The target is spermidine synthase.

Target sequence: MNKTMQAKIWNHAQWVKETDPKALRGMFDELLRKAGFNVLSCTEHHFSPQGYTALWLLSESHFAVHTFPEFGRTYIELSSCNLDFYLNFLSMTKEL

Starting minibinder sequence: SSSLEEFFDFLAEHYRAAAGPGVPDEDLEDQAVDFLVRAGFPDGIADLSDDEIVELLARGYYVSEEEARAFVRRNRDRLARYRERQRRAAAQ

The two are predicted to dock like this:
């Protein structure tokens, strides 16, 4: 298999049970930093009557969160060009 | 404005901020719809009728079925391409 695929973009998505915006923001701010990512900005929006989205712009990467409180789950998505940081993050989100 | 429209606009604004100059609005809108479907439909949409998509959009994004149906109509080609990508991935 062609190893040059490792220099491309790695993508991961999963659903987690936490839906509280403050808990999600605090947790992922910490996990992204611990994984090694450099956070350039985070833009968040609270929807009516409920729902929350946060989008982190990272150096050469992005991370997104969107809650579905009515269904009891939250979508998260990481796209990264840095394999080491990517794998670090996945190891920390494995049990979520 | 509806929660679905607010979400779509929020995504498109984010993608605009990250995009290089000259990226057409249509490309940003494609990305926003793709995210909306990835996030809102855990099992994808290949096995869902348009009526089922409308119902789930209405529930998950707090809009009327009329508004959800208008969204599906406006994005018919994008949703069809998403279905095709999903079916192709499943066949591998």
């Amino acid at each position: 298999m062609n190893k040059t695929m490792q220099a491309k973009i790695w993508n991961h998505a999963q659903w987690v049970k936490e839906t509280d915006p403050k808990a999600l923001r605090g947790m992922f701010d910490e996990l992204l930093r611990k994984a090694g990512f450099n956070v350039l900005s985070c833009t968040e929006h609270h929807f009516s009557p409920q729902g929350y989205t946060a989008l982190w712009l990272l150096s050469e990467s992005h991370f997104a969160v969107h809650t579905f409180p009515e269904f009891g789950r939250t979508y998260i998505e990481l796209s990264s060009c840095n394999l080491d940081f990517y794998l670090n993050f996945l190891s920390m989100t494995k049990e979520l | 404005s509806s929660s679905l429209e607010e979400f779509f606009d929020f995504l498109a604004e984010h993608y605009r901020a990250a995009a290089g100059p000259g990226v057409p609005d249509e490309d940003l809108e494609d990305q926003a719809v793709d995210f909306l479907v990835r996030a809102g439909f855990p099992d994808g949409i290949a096995d869902l009728s348009d009526d089922e998509i409308v119902e789930l959009l209405a529930r998950g994004y707090y809009v009327s079925e009329e508004e959800a149906r208008a969204f599906v109509r406006r994005n018919r080609d994008r949703l069809a391409r998403y279905r095709e990508r999903q079916r192709r991935a499943a066949a591998q």

All structures and binding outcomes here are computed predictions, not measurements.

## Variant 1: A39S

The substitution modeled here is A39S, in binder helix 2, and it appears to enhance binding. Like alanine, serine lies against target F68 and Y75 and makes a backbone hydrogen bond to target W15. The gains are elsewhere: binder L56 meets target F71, and binder Y62 hydrogen-bonds to the backbone of target E70. The small polar side chain may subtly adjust how the binder sits. This variant becomes the current lead.

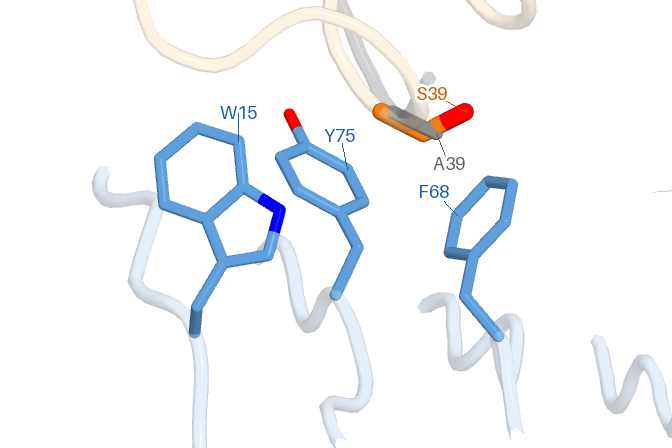
A39S beside target W15, F68 and Y75, with the old side chain gray, the new one orange and target residues blue. Throughout, dashed lines are the polar contacts of just the one model drawn; the text follows the consensus of the predictions, so the two can differ.

## Variant 2: S3M and R38M

Relative to the current lead, S3M with R38M greatly weakens the predicted association. In the lead, S3 in helix 1 touches target F47, while R38 in helix 2 rests on target Y75 and forms a salt bridge with target E77. The variant cannot be placed reliably. Methionine's lack of charge at position 38 is a plausible cause, though S3M may contribute.

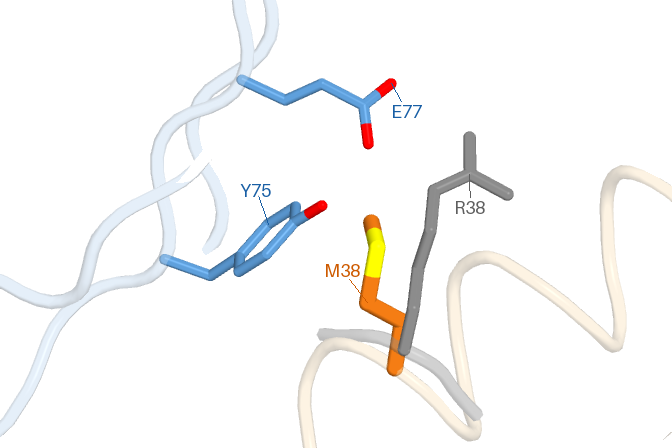
R38M, overlaid on the earlier pose, with target Y75 and E77.

## Variant 3: L28V

In terms of predicted binding, L28V is a step backward from the current lead. Neither side chain at this helix 2 position steadily touches the target. Even so, binder S39 loses its hydrogen bond to target W15, and binder P42 and L56 lose contact with target R73 and F71, respectively. The effect is presumably indirect, perhaps through the binder's internal packing.

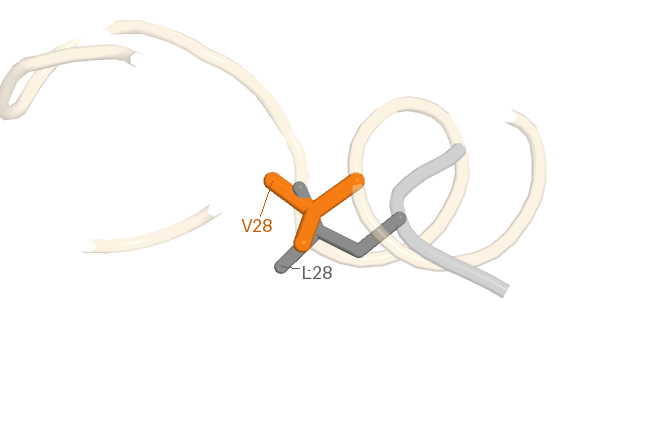
L28V, with no target residue close enough to draw.

## Variant 4: E6D and H14N

All told, the E6D and H14N variant is predicted to bind much more weakly. In the lead's helix 1, E6 hydrogen-bonds to target H45 and touches target F47, while H14 leans on target L55. Both replacements are smaller and might fall short of these partners, but no dependable complex emerges to show which matters.

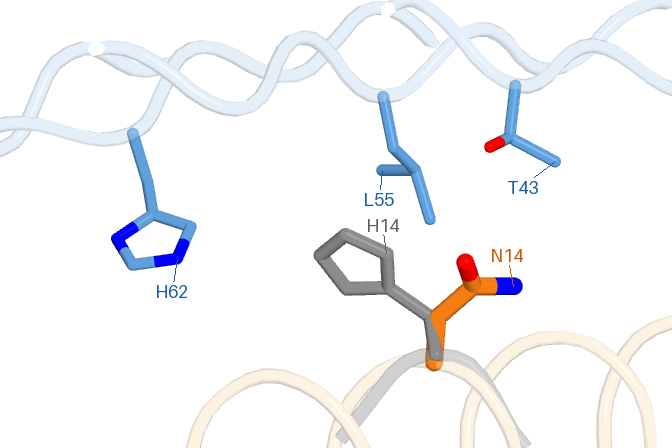
H14N, overlaid on the earlier pose, with target T43, L55 and H62.

## Variant 5: R59K

For R59K, in helix 3, the prediction is worse binding. Lysine keeps the positive charge and the contact with target F71, and also touches target E70. Binder Y62 still hydrogen-bonds to target E70, but no longer to its backbone. These modest changes do not clearly explain the loss.

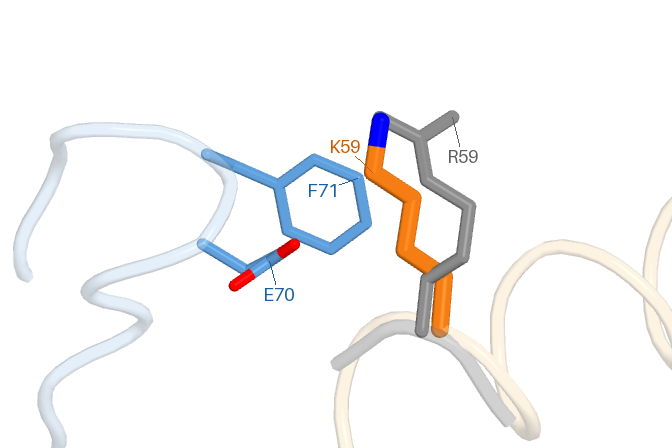
R59K with target E70 and F71.

## Variant 6: F35P and G60M

Once F35P and G60M are introduced, the design is expected to be a far weaker binder. In the lead, F35 in helix 2 covers target A64, H66, Y75 and E77, and G60 in helix 3 only grazes target F68 and F71. The variant's placement is uncertain. Proline removes a broad aromatic surface and tends to break helices, while methionine may crowd the space beside glycine.

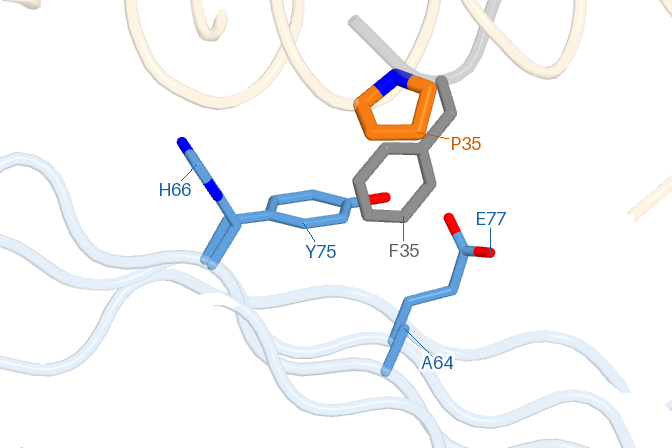
F35P, overlaid on the earlier pose, with target A64, H66, Y75 and E77.

## Variant 7: F10Y

Modeled on its own, F10Y appears to impair binding severely. F10 in helix 1 lies across target strand residues T43, E44, H45, T53 and L55, whereas the tyrosine variant has no well-defined binding position. The only addition is a hydroxyl, which suggests that the site lacks either the room or a hydrogen-bond partner for it.

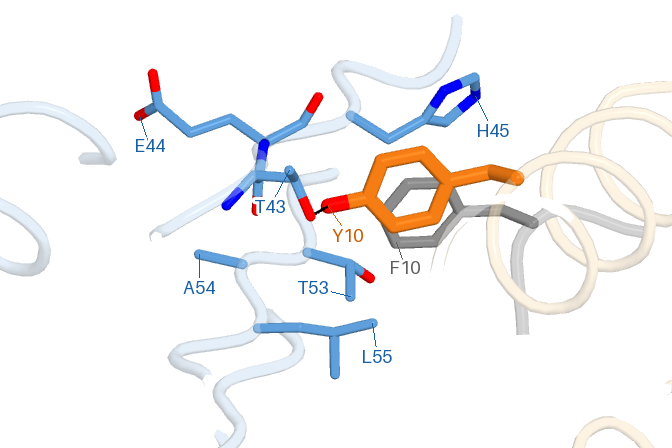
F10Y with target T43, E44, H45, T53, A54 and L55.

## Variant 8: Y61R

Compared with the current lead, Y61R sharply weakens the computed association. Y61 in helix 3 sits against target F68, and with arginine there is no trustworthy model of the complex. A flexible, charged side chain is probably a poor replacement for a ring on this aromatic surface.

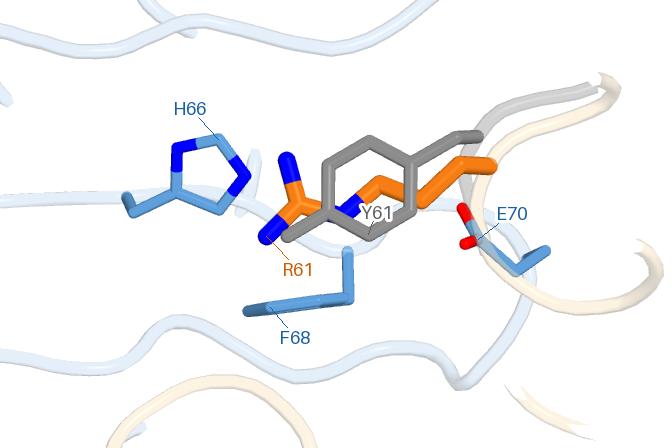
Y61R with target H66, F68 and E70.

## Variant 9: G60A and Y62G

For predicted binding, G60A with Y62G is a large step backward. Binder loop residue Y62 contacts target P49, Q50 and E70, hydrogen-bonding to Q50 and the E70 backbone, whereas glycine merely brushes P49 and Q50. In helix 3, A60 meets target F68 and F71 more fully than G60 does, but binder Y61 moves from target F68 to H66. Binder S39 also loses its hydrogen bond to target W15, and binder P42 leaves target R73. Losing the tyrosine may be the main cost, though neither substitution is tested alone.

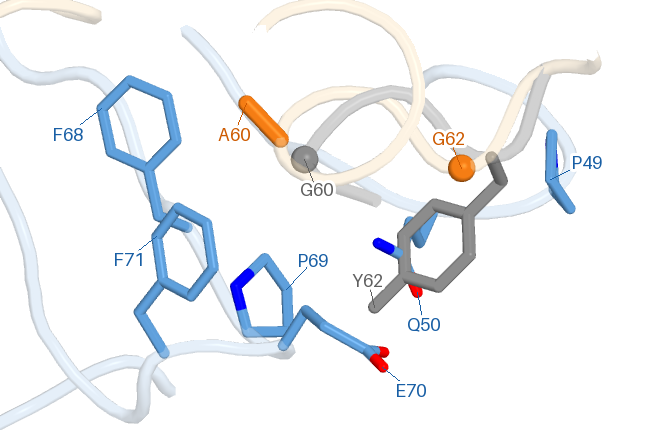
Y62G and G60A with target P49, Q50, F68, P69, E70 and F71.

## Variant 10: F7M and R38Y

Overall, the F7M and R38Y variant is computed to bind far more weakly. F7 in helix 1 nestles against target F47, T53 and H66, and methionine keeps its hydrophobicity but not its flat shape. Tyrosine at binder position 38 cannot form the salt bridge to target E77. Either change could explain why no convincing complex results.

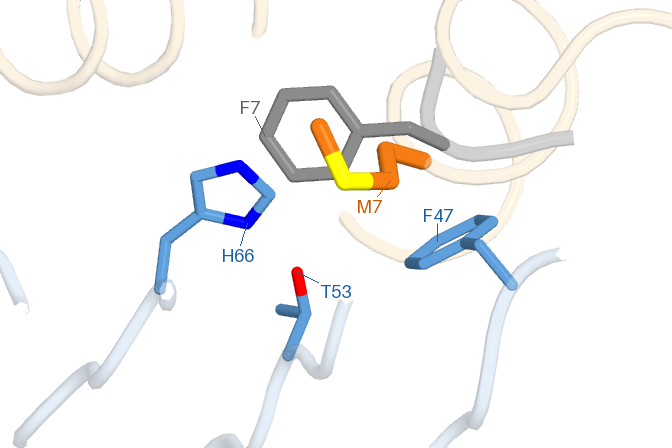
F7M with target F47, T53 and H66.

## Variant 11: S39E

With S39E, the prediction is much worse binding. The lead's serine fits beside target W15, F68 and Y75, while the variant cannot be positioned with confidence. Glutamate is probably too long for this aromatic site, and its charge would be costly to bury.

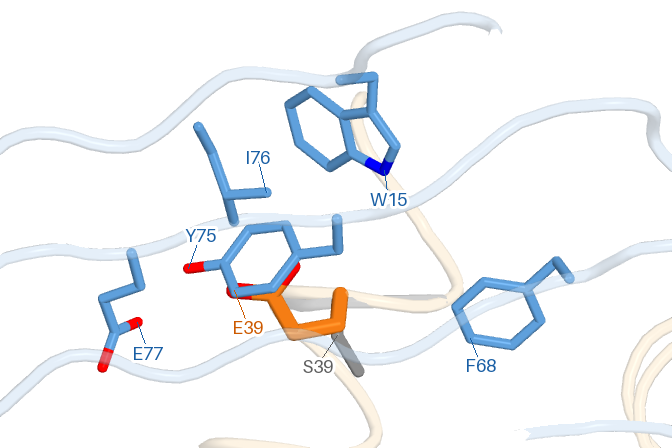
S39E, overlaid on the earlier pose, with target W15, F68, Y75, I76 and E77.

## Variant 12: F7S and Y62F

Once F7S and Y62F are in place, the design becomes a much weaker binder in the model. Serine removes the helix 1 ring that meets target F47, T53 and H66. Phenylalanine keeps the loop's ring but lacks a hydroxyl to offer target Q50 or E70. The variant's contacts are too uncertain to read, and the two effects cannot be separated.

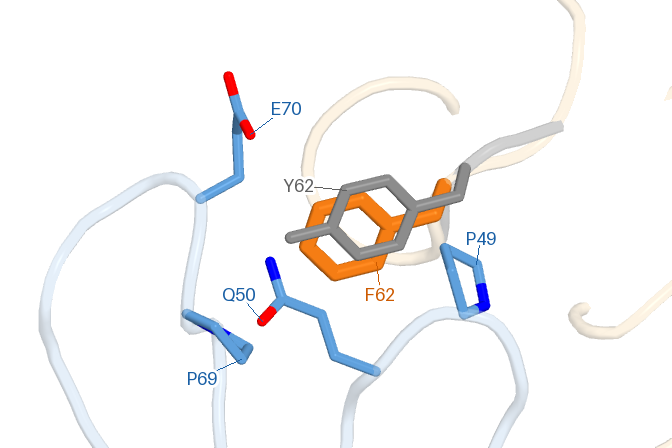
Y62F, overlaid on the earlier pose, with target P49, Q50, P69 and E70.

## Variant 13: F7L and F10H

The pair modeled here is F7L and F10H, and it appears to impair binding heavily. The lead's two phenylalanines cover a target patch that includes H45, F47, T53 and L55. No reliable arrangement is found for the variant. Leucine lacks a flat ring and histidine is more polar, so both may match this patch less well.

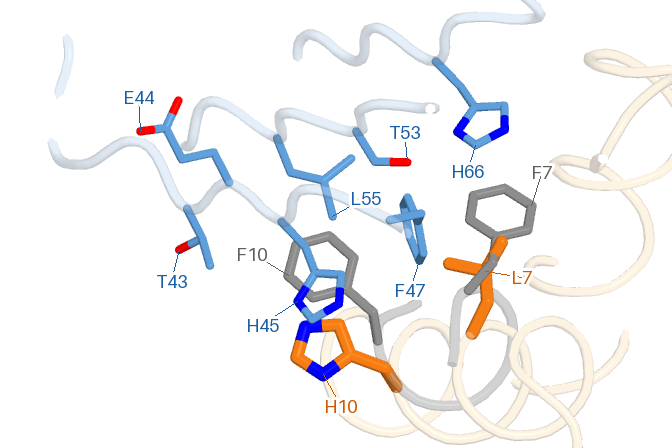
F10H and F7L, overlaid on the earlier pose, with target T43, E44, H45, F47, T53, L55 and H66.

## Variant 14: S3D and S39G

Against the current lead, S3D with S39G greatly weakens the predicted association and leaves the binding geometry unresolved. Aspartate puts a charge where binder S3 touches target F47. Glycine removes the side chain beside target F68 and Y75 and may loosen helix 2. Either could be responsible.

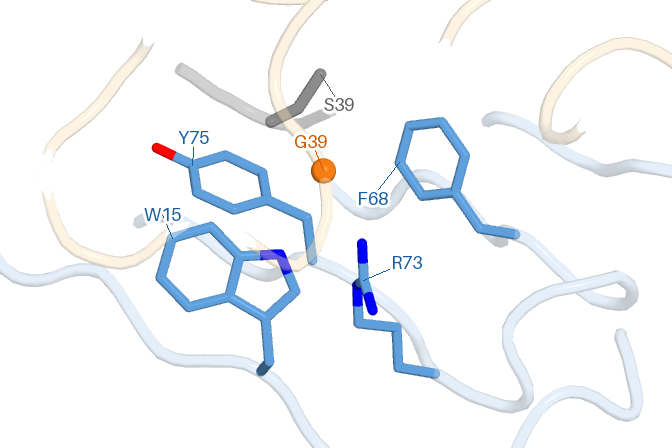
S39G, overlaid on the earlier pose, with target W15, F68, R73 and Y75.

## Variant 15: P42A

In computed binding, P42A is a major setback. Binder P42 sits in a loop against target W15 and R73, and the alanine variant finds no clear seat. Proline probably supplies both a nonpolar surface for the tryptophan and the rigidity that holds the loop there.

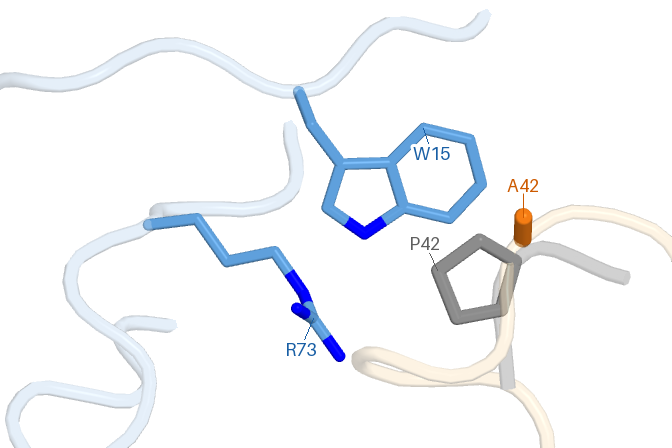
P42A, overlaid on the earlier pose, with target W15 and R73.

## Variant 16: A12V and L28V

All told, the A12V and L28V variant is predicted to bind more strongly. Neither position, in helices 1 and 2 respectively, steadily contacts the target before or after, but the binder shifts. Binder F7 trades target H66 for H45, binder L11 reaches target L55, and binder H14 reaches target L57. Meanwhile, binder E6 leaves target F47 and binder F10 leaves target T53.

Because L28V alone is unfavorable, A12V evidently helps when V28 is present, although its effect alone is unknown. Altered packing within the binder may reseat the helices. This variant, which retains A39S, becomes the current lead.

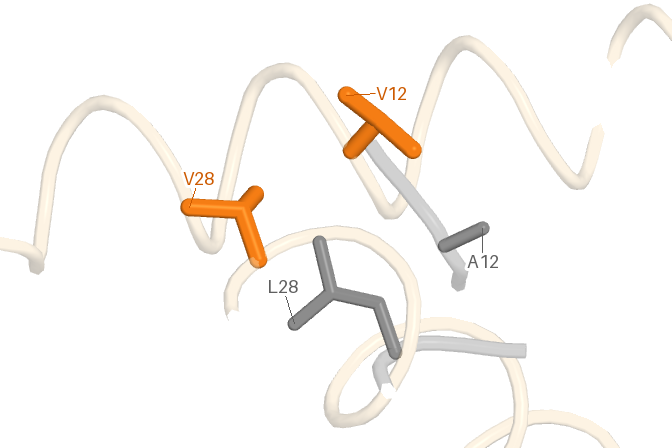
A12V and L28V, with no target residue close enough to draw.

## Variant 17: F7H and Y61L

For F7H with Y61L, the prediction is far worse binding. In the current lead, F7 touches target H45, F47 and T53, and Y61 now lies against target F47 and H66. The variant yields no credible complex. A more polar ring at one position and no ring at the other may undo the aromatic packing around target F47.

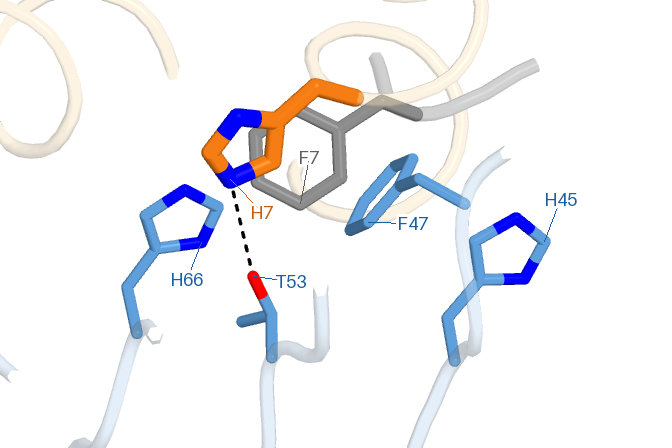
F7H with target H45, F47, T53 and H66.

## Variant 18: F10V and R38K

Once F10V and R38K are introduced, predicted binding becomes far weaker. Binder F10 spans target T43, E44, H45 and L55, but the shorter valine scarcely reaches T43 and L55. Binder K38 touches target Y75 and, despite its charge, lacks arginine's salt bridge to target E77.

The binder also shifts. Its H14 and Y15 gain hydrogen bonds to target H62 and E77, respectively, and its A17 meets target L57, while its Y15 and F35 both lose target L55. The new contacts apparently do not make up for the lost ones, though neither substitution can be singled out.

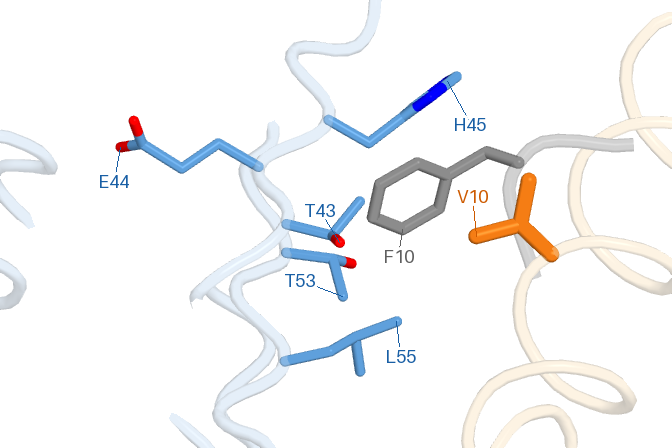
F10V with target T43, E44, H45, T53 and L55.

## The final design

The best design overall is variant 16, which carries A12V, L28V and A39S. It has a confidently modeled interface and is predicted to bind far better than the starting design.

Final sequence: SSSLEEFFDFLVEHYRAAAGPGVPDEDVEDQAVDFLVRSGFPDGIADLSDDEIVELLARGYYVSEEEARAFVRRNRDRLARYRERQRRAAAQ

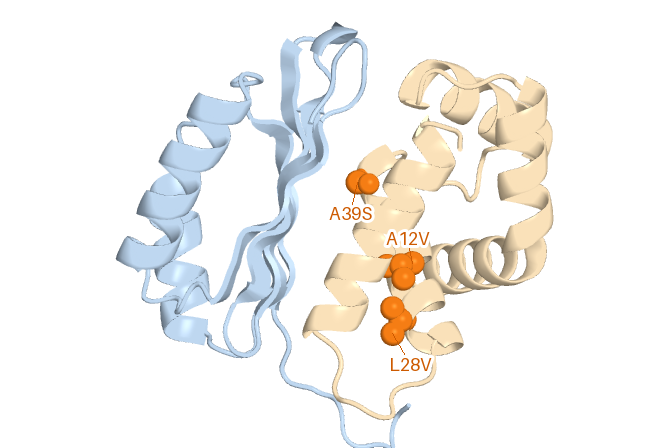
The whole final complex, with the target pale blue, the binder pale orange and the side chains that differ from the start as orange spheres.

## What this target wants

The predictions favor broad aromatic and nonpolar coverage of the target's strands. Binder F7 and F10 cover the region around target H45, and binder F35 lies on target T53, L55, A64 and E77. Target L55 is a hub, also met by binder F10, L11, H14 and Y15, with H14 adding a hydrogen bond to target T43. Phenylalanine is preferred at binder positions 7, 10 and 35, although only position 10 is tested alone.

Around this core, the models favor arginine at binder position 38 to pair with target E77, a small serine at 39 beside target H66 and Y75, and proline at 42 against target W15, F68 and Y75. Tyrosine suits position 61, against target F47 and H66, and position 62, along the target's S48, P49 and Q50 loop. Arginine fares better than lysine at 59. Away from the interface, valine at 28 is favored only alongside valine at 12.

The predictions argue most directly against a hydroxyl on the ring at binder position 10, long charged side chains at 39 or 61, and alanine in place of P42. Paired substitutions also suggest avoiding smaller or more polar replacements for the interface aromatics, proline within helix 2, and changes that give up the salt bridge to target E77.